Engineer: The target is an HTH arsR-type domain-containing protein, or possibly one domain of it: MVQFVHPARQDITLAGVLAALADPARLMIVKSLIGQKDCMSCTAAAPCPDMAKSTLSNHFRVLREAGLIHTTKQGVEHRNAVRVADINARFPGLLKTILKHADE

The starting binder is a nanobody: QVQLVESGGGMVQPGGSLRLSCAASGFNSDEYRDSWVRRAPGKGPEWVSTIITLLGTTYYADSVKGRFTISRDNAKNTLYLQMNSLKPEDTALYYCARSPIGTGRPLDFDHWGQGTQVTVSS

How does it sit?

Analyst: Every structure and outcome here is a computed prediction, not a laboratory measurement. Numbering is sequential along each chain, without an antibody scheme. The binder's CDR2 residues Ile52, Leu54 and Leu55 gather around target Ile34, with both leucines reaching target Leu99. Binder Trp47, Thr50 and Tyr59 meet target Met40. In CDR1, Asp30 forms a salt bridge with target Lys96, while CDR3 puts Arg105 near the like charge of target Arg79.

Engineer: Call the best design so far the reference. What do L54D and P106G do?

Analyst: Predicted binding is weaker, and the pose becomes uncertain. Binder Leu54 lies among target Ile34, Val84, Lys96 and Leu99, whereas Pro106 in CDR3 only grazes the surface. Putting a carboxylate in that greasy patch is plausibly costly, but the substitutions aren't separated.

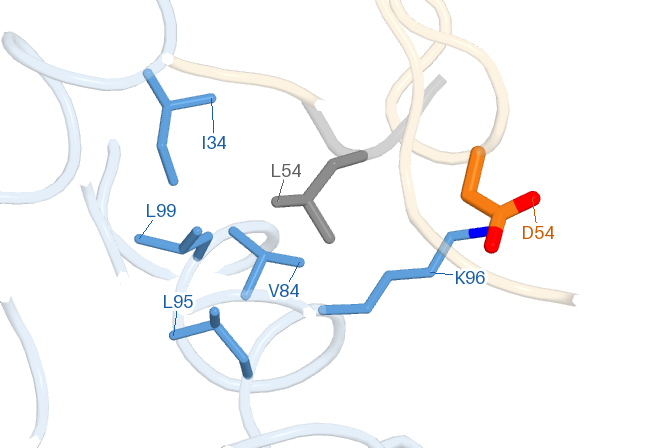
L54D overlaid on the reference pose, with the old side chain gray, the new one orange, and target Ile34, Val84, Lys96 and Leu99 blue. These views use one predicted model apiece and draw its polar contacts as dashes; only those that persist from model to model count as bonds in the text.

Engineer: What about I52F with T53N?

Analyst: The pair comes out behind in the prediction, with no reliable placement. Binder Ile52 rests against target Ile34 and Gly35, where a phenyl ring may not fit. Binder Thr53 only brushes target Lys96, though replacing it could also matter.

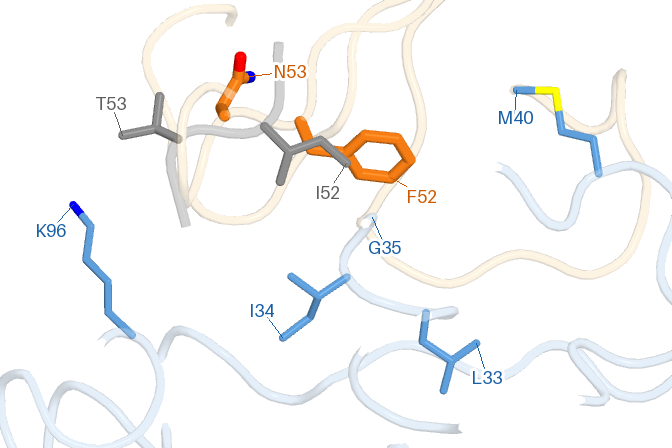
I52F and T53N with target Ile34, Gly35 and Lys96.

Engineer: And R33L with T53E?

Analyst: The modelled interface improves, making this the reference. Binder Glu53 forms a salt bridge with target Lys96. In CDR1, Leu33 keeps arginine's faint contact with target Met40 but not Gln36. The new charge pair could help, as could shedding a positive charge near a lysine-rich surface.

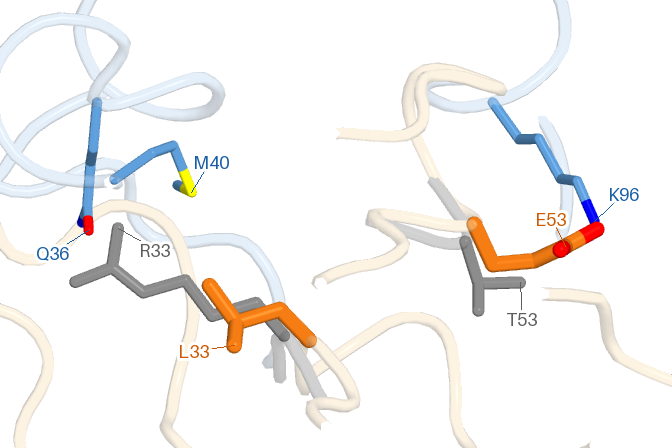
R33L and T53E with target Gln36, Met40 and Lys96.

Engineer: How do E53P and T103S fare?

Analyst: Predicted affinity is lower. Proline gives up the salt bridge to target Lys96, while Ser103 in CDR3 stays as peripheral as threonine. Binder Pro106 gains packing on target Gln36, Cys39 and Met40, apparently too little to compensate.

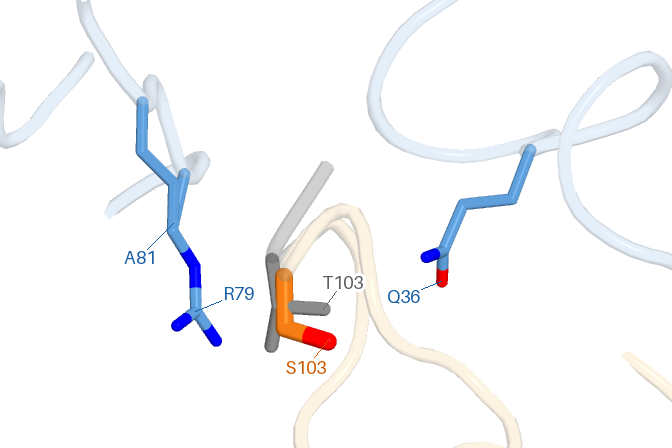
T103S with target Gln36, Arg79 and Ala81.

Engineer: What happens with E31V and I101E?

Analyst: Predicted binding is much weaker, without a trustworthy pose. In the reference, binder Glu31 rests on target Ala85, and binder Ile101 on target Ile34 and Val84. A charge against those hydrophobic residues is a likely problem, although Val31 may contribute.

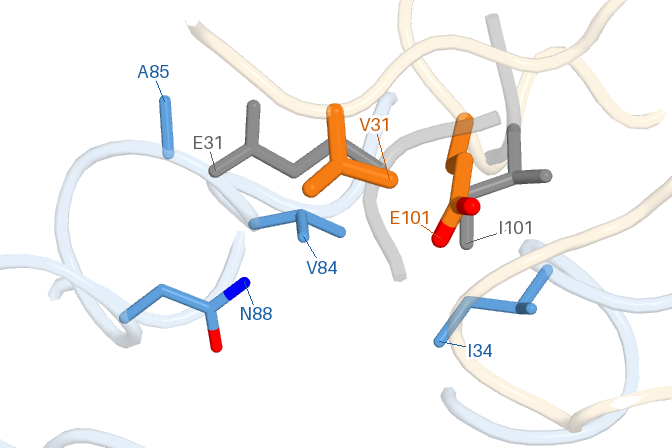
E31V and I101E with target Ile34, Val84 and Ala85.

Engineer: And I52R with Y59R?

Analyst: They fall far behind in the prediction, and placement is unclear. The reference has binder Ile52 against target Gly35, and binder Tyr59 against target Lys37 and Met40. Arginines may spoil that packing while bringing positive charge toward the lysine.

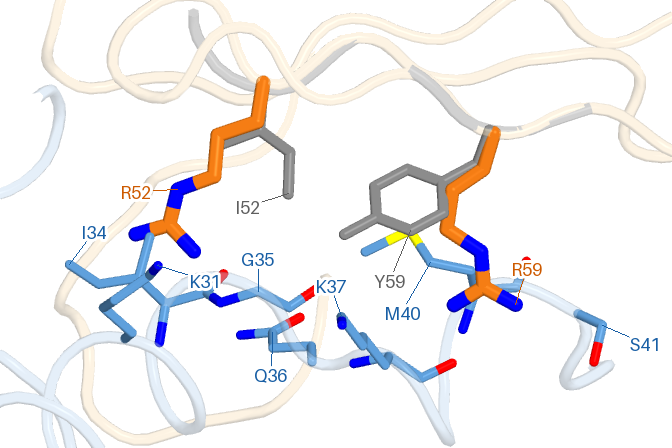
I52R and Y59R overlaid on the reference pose, with target Gly35, Lys37 and Met40.

Engineer: What do L33Y and E53G give?

Analyst: Predicted affinity is about the same, so the reference stays. Binder Tyr33 hydrogen-bonds to the backbone of target Ile34 and leans on target Gln36. However, Gly53 cannot keep the salt bridge, and binder Gly102 loses its backbone hydrogen bond with target Val82. Gains and losses may cancel.

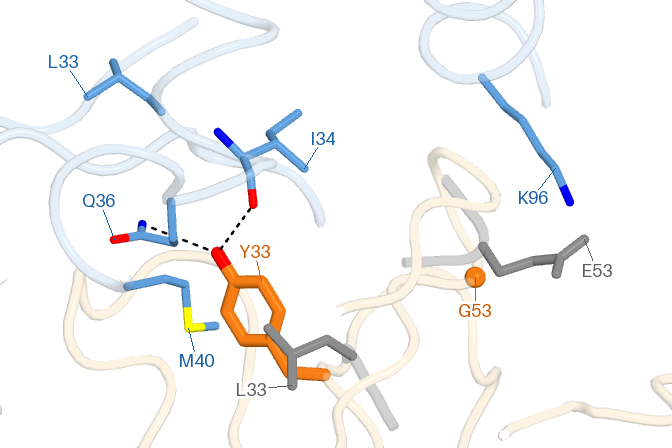
L33Y and E53G with target Ile34, Gln36 and Lys96.

Engineer: What about E31D alone?

Analyst: It comes out roughly level in the prediction and isn't kept. The shorter acid retains contact with target Ala85 and adds a hydrogen bond to target Asn88, which may merely replace one with water.

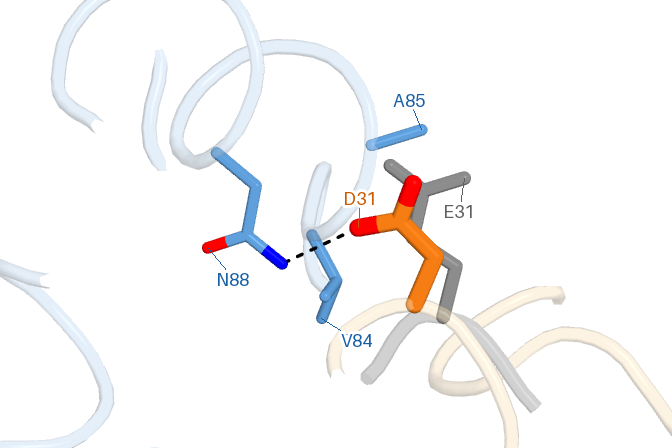
E31D with target Val84, Ala85 and Asn88.

Engineer: And I101V?

Analyst: Predicted affinity is higher, and Val101 joins the reference. One carbon smaller, it still sits on target Val84 but no longer on target Ile34. It remains suitably hydrophobic, though the contacts don't explain the gain.

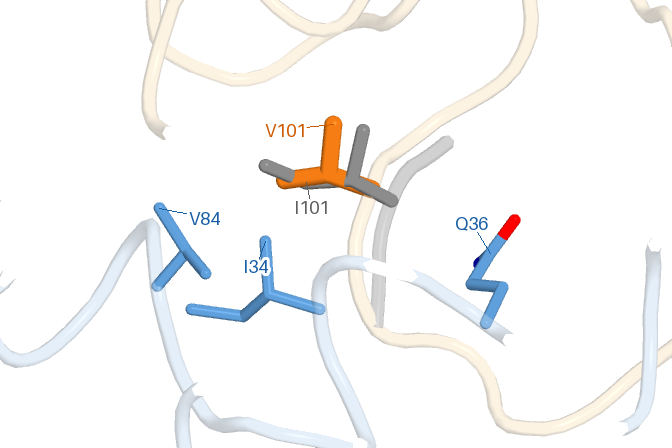
I101V with target Ile34, Gln36 and Val84.

Engineer: How does L54Y do?

Analyst: The modelled interface deteriorates sharply. Tyrosine keeps leucine's partners, reaches target Leu95 and hydrogen-bonds to the backbone of target Lys96. Those added contacts don't account for the loss; perhaps the larger, more polar ring strains the fit.

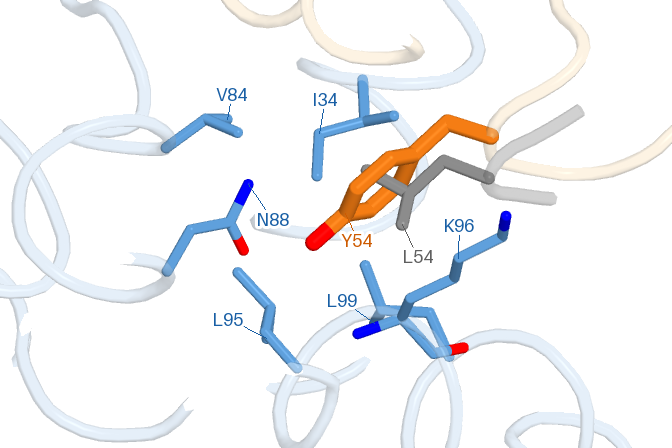
L54Y with target Ile34, Val84, Leu95, Lys96 and Leu99.

Engineer: What about E53P by itself?

Analyst: It comes out behind in the prediction. In this reference, binder Glu53 only skims target Lys96 and Lys100, and proline still skims Lys96. With no salt bridge to lose, the cause is unclear.

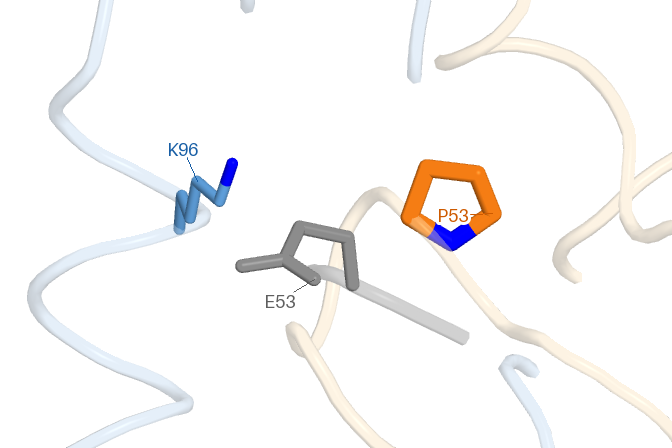
E53P with target Lys96.

Engineer: And E31Y with T50Y?

Analyst: Predicted affinity is much lower. Binder Tyr31 keeps target Val84 but trades Ala85 for Asn88 and Lys96. Binder Tyr50 meets target Asp38, where threonine meets Met40. Either bulky ring could disturb the fit.

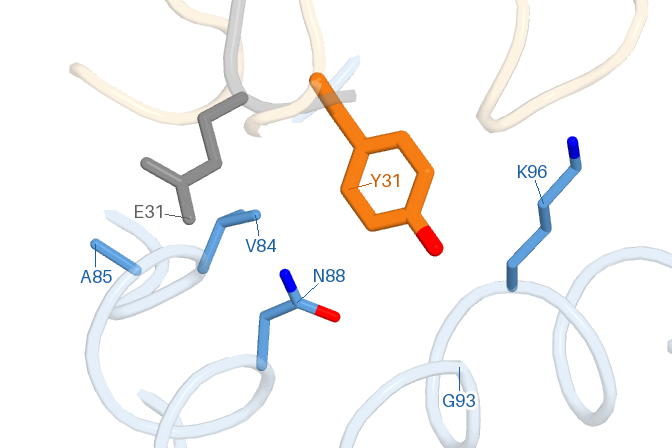
E31Y with target Val84, Ala85, Asn88 and Lys96.

Engineer: What do I52T and L55F do?

Analyst: The modelled interface deteriorates badly, leaving no dependable pose. Both original side chains cover target Ile34, with binder Leu55 extending to target Leu99. Threonine offers less hydrophobic surface and phenylalanine a different shape, so either might loosen this cluster.

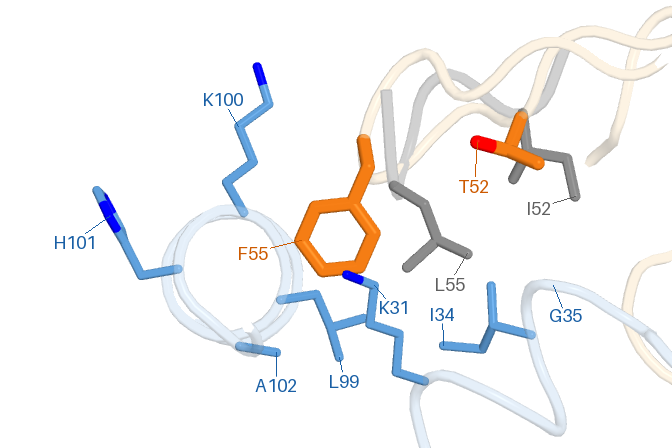
I52T and L55F overlaid on the reference pose, with target Ile34, Gly35 and Leu99.

Engineer: How about D34E with E53P?

Analyst: Predicted binding is stronger, and both enter the reference. Neither acid at binder position 34, in CDR1, holds a steady target contact, and Pro53 only brushes target Lys96. Binder Val101 gains packing on target Ile34. Since E53P alone falls behind the same reference, D34E makes the difference alongside proline, perhaps indirectly through loop shape.

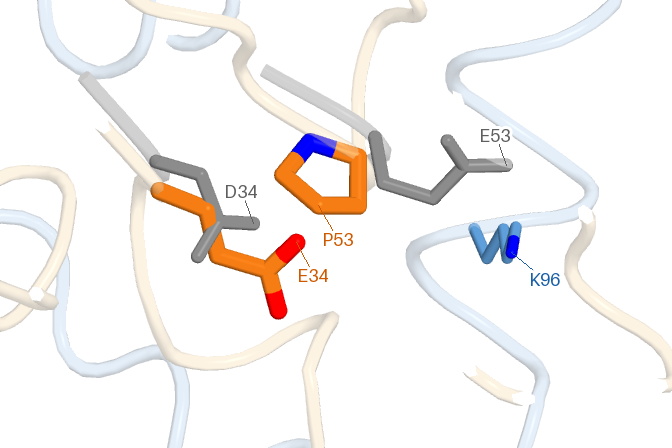
D34E and E53P with target Lys96.

Engineer: And L55T with G102W?

Analyst: This trial lands far behind in the prediction, its pose unresolved. Binder Leu55 covers target Lys31, Ile34 and Leu99, and binder Gly102 pairs backbone to backbone with target Val82. Threonine may weaken the packing, while tryptophan may obstruct the close approach glycine allows.

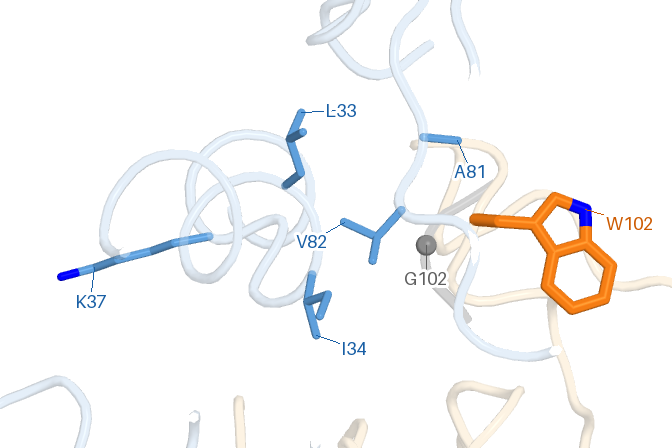
G102W with target Ile34, Ala81 and Val82.

Engineer: What does L107R do?

Analyst: Predicted binding is essentially unchanged, so the reference stands. This CDR3 position swaps packing on target Met40 for a hydrogen bond to its backbone. Binder Thr103 and Pro106 gain contacts while Val101 loses target Ile34, suggesting an even trade.

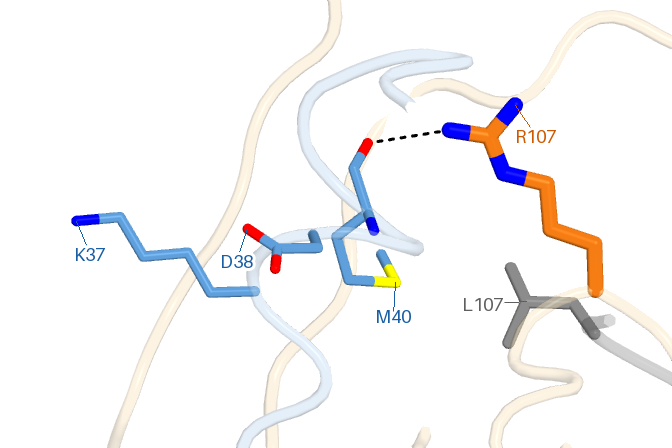
L107R with target Lys37, Asp38 and Met40.

Engineer: And E31D with G104W?

Analyst: The pair comes out ahead in the prediction and becomes the reference. Where glycine hardly reaches the target, Trp104 in CDR3 lies against target Arg79, Asn80 and Ala81. Binder Asp31 keeps target Ala85 and the Asn88 hydrogen bond but leaves Val84. The pose shifts, and binder Trp47, Leu55 and Val101 lose target Met40, Lys31 and Ile34, respectively. Tryptophan's broad face plausibly helps, but E31D's neutral result comes from an earlier reference, so credit remains uncertain.

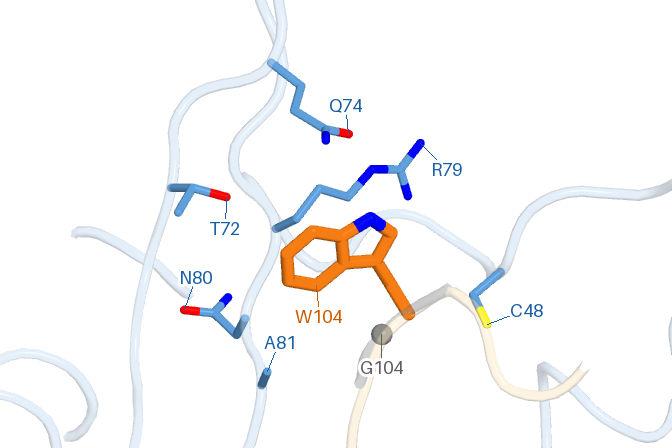
G104W with target Arg79, Asn80 and Ala81.

Engineer: Which design is best overall?

Analyst: That one, carrying E31D, R33L, D34E, T53P, I101V and G104W relative to the start. Its predicted binding is much stronger than the starting design's, and its interface is confidently modelled. Its sequence is: QVQLVESGGGMVQPGGSLRLSCAASGFNSDDYLESWVRRAPGKGPEWVSTIIPLLGTTYYADSVKGRFTISRDNAKNTLYLQMNSLKPEDTALYYCARSPVGTWRPLDFDHWGQGTQVTVSS

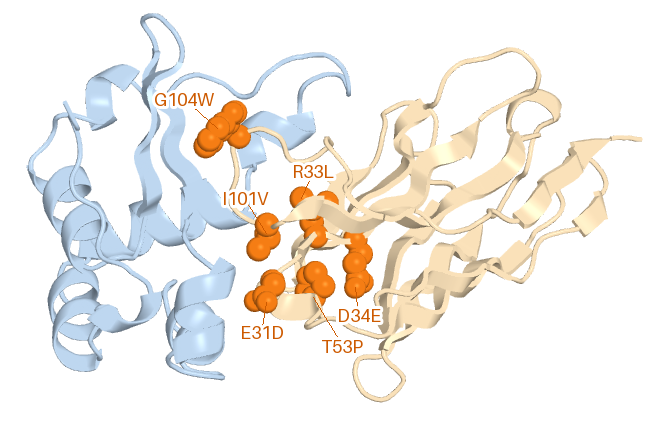
The final complex, with the target pale blue, the binder pale orange and side chains that differ from the start as orange spheres.

Engineer: So what does this target want from a binder?

Analyst: The predictions favor an aliphatic core: binder Ile52, Leu54 and Leu55 over the patch around target Ile34 and Leu99, with binder Val101 on target Val84. Beside it, they favor acidic CDR1 residues, Asp30 pairing with target Lys96 and Asp31 or Glu31 hydrogen-bonding to target Asn88.

In CDR3, the favored arrangement has Gly102 bonded to the backbone of target Val82, a broad aromatic at 104 over target Arg79 to Ala81, and Pro106 on target Cys39 and Met40. Binder Tyr59 supplies packing on target Lys37 and a hydrogen bond to the backbone of target Gly35. Binder Pro53 comes out ahead only alongside Glu34.

The predictions argue against tyrosine at binder position 54, despite its extra contacts. With less certainty, because the substitutions come in pairs, they also disfavor charged, polar or aromatic replacements in the aliphatic core, and bulky rings at binder positions 31, 50 and 102.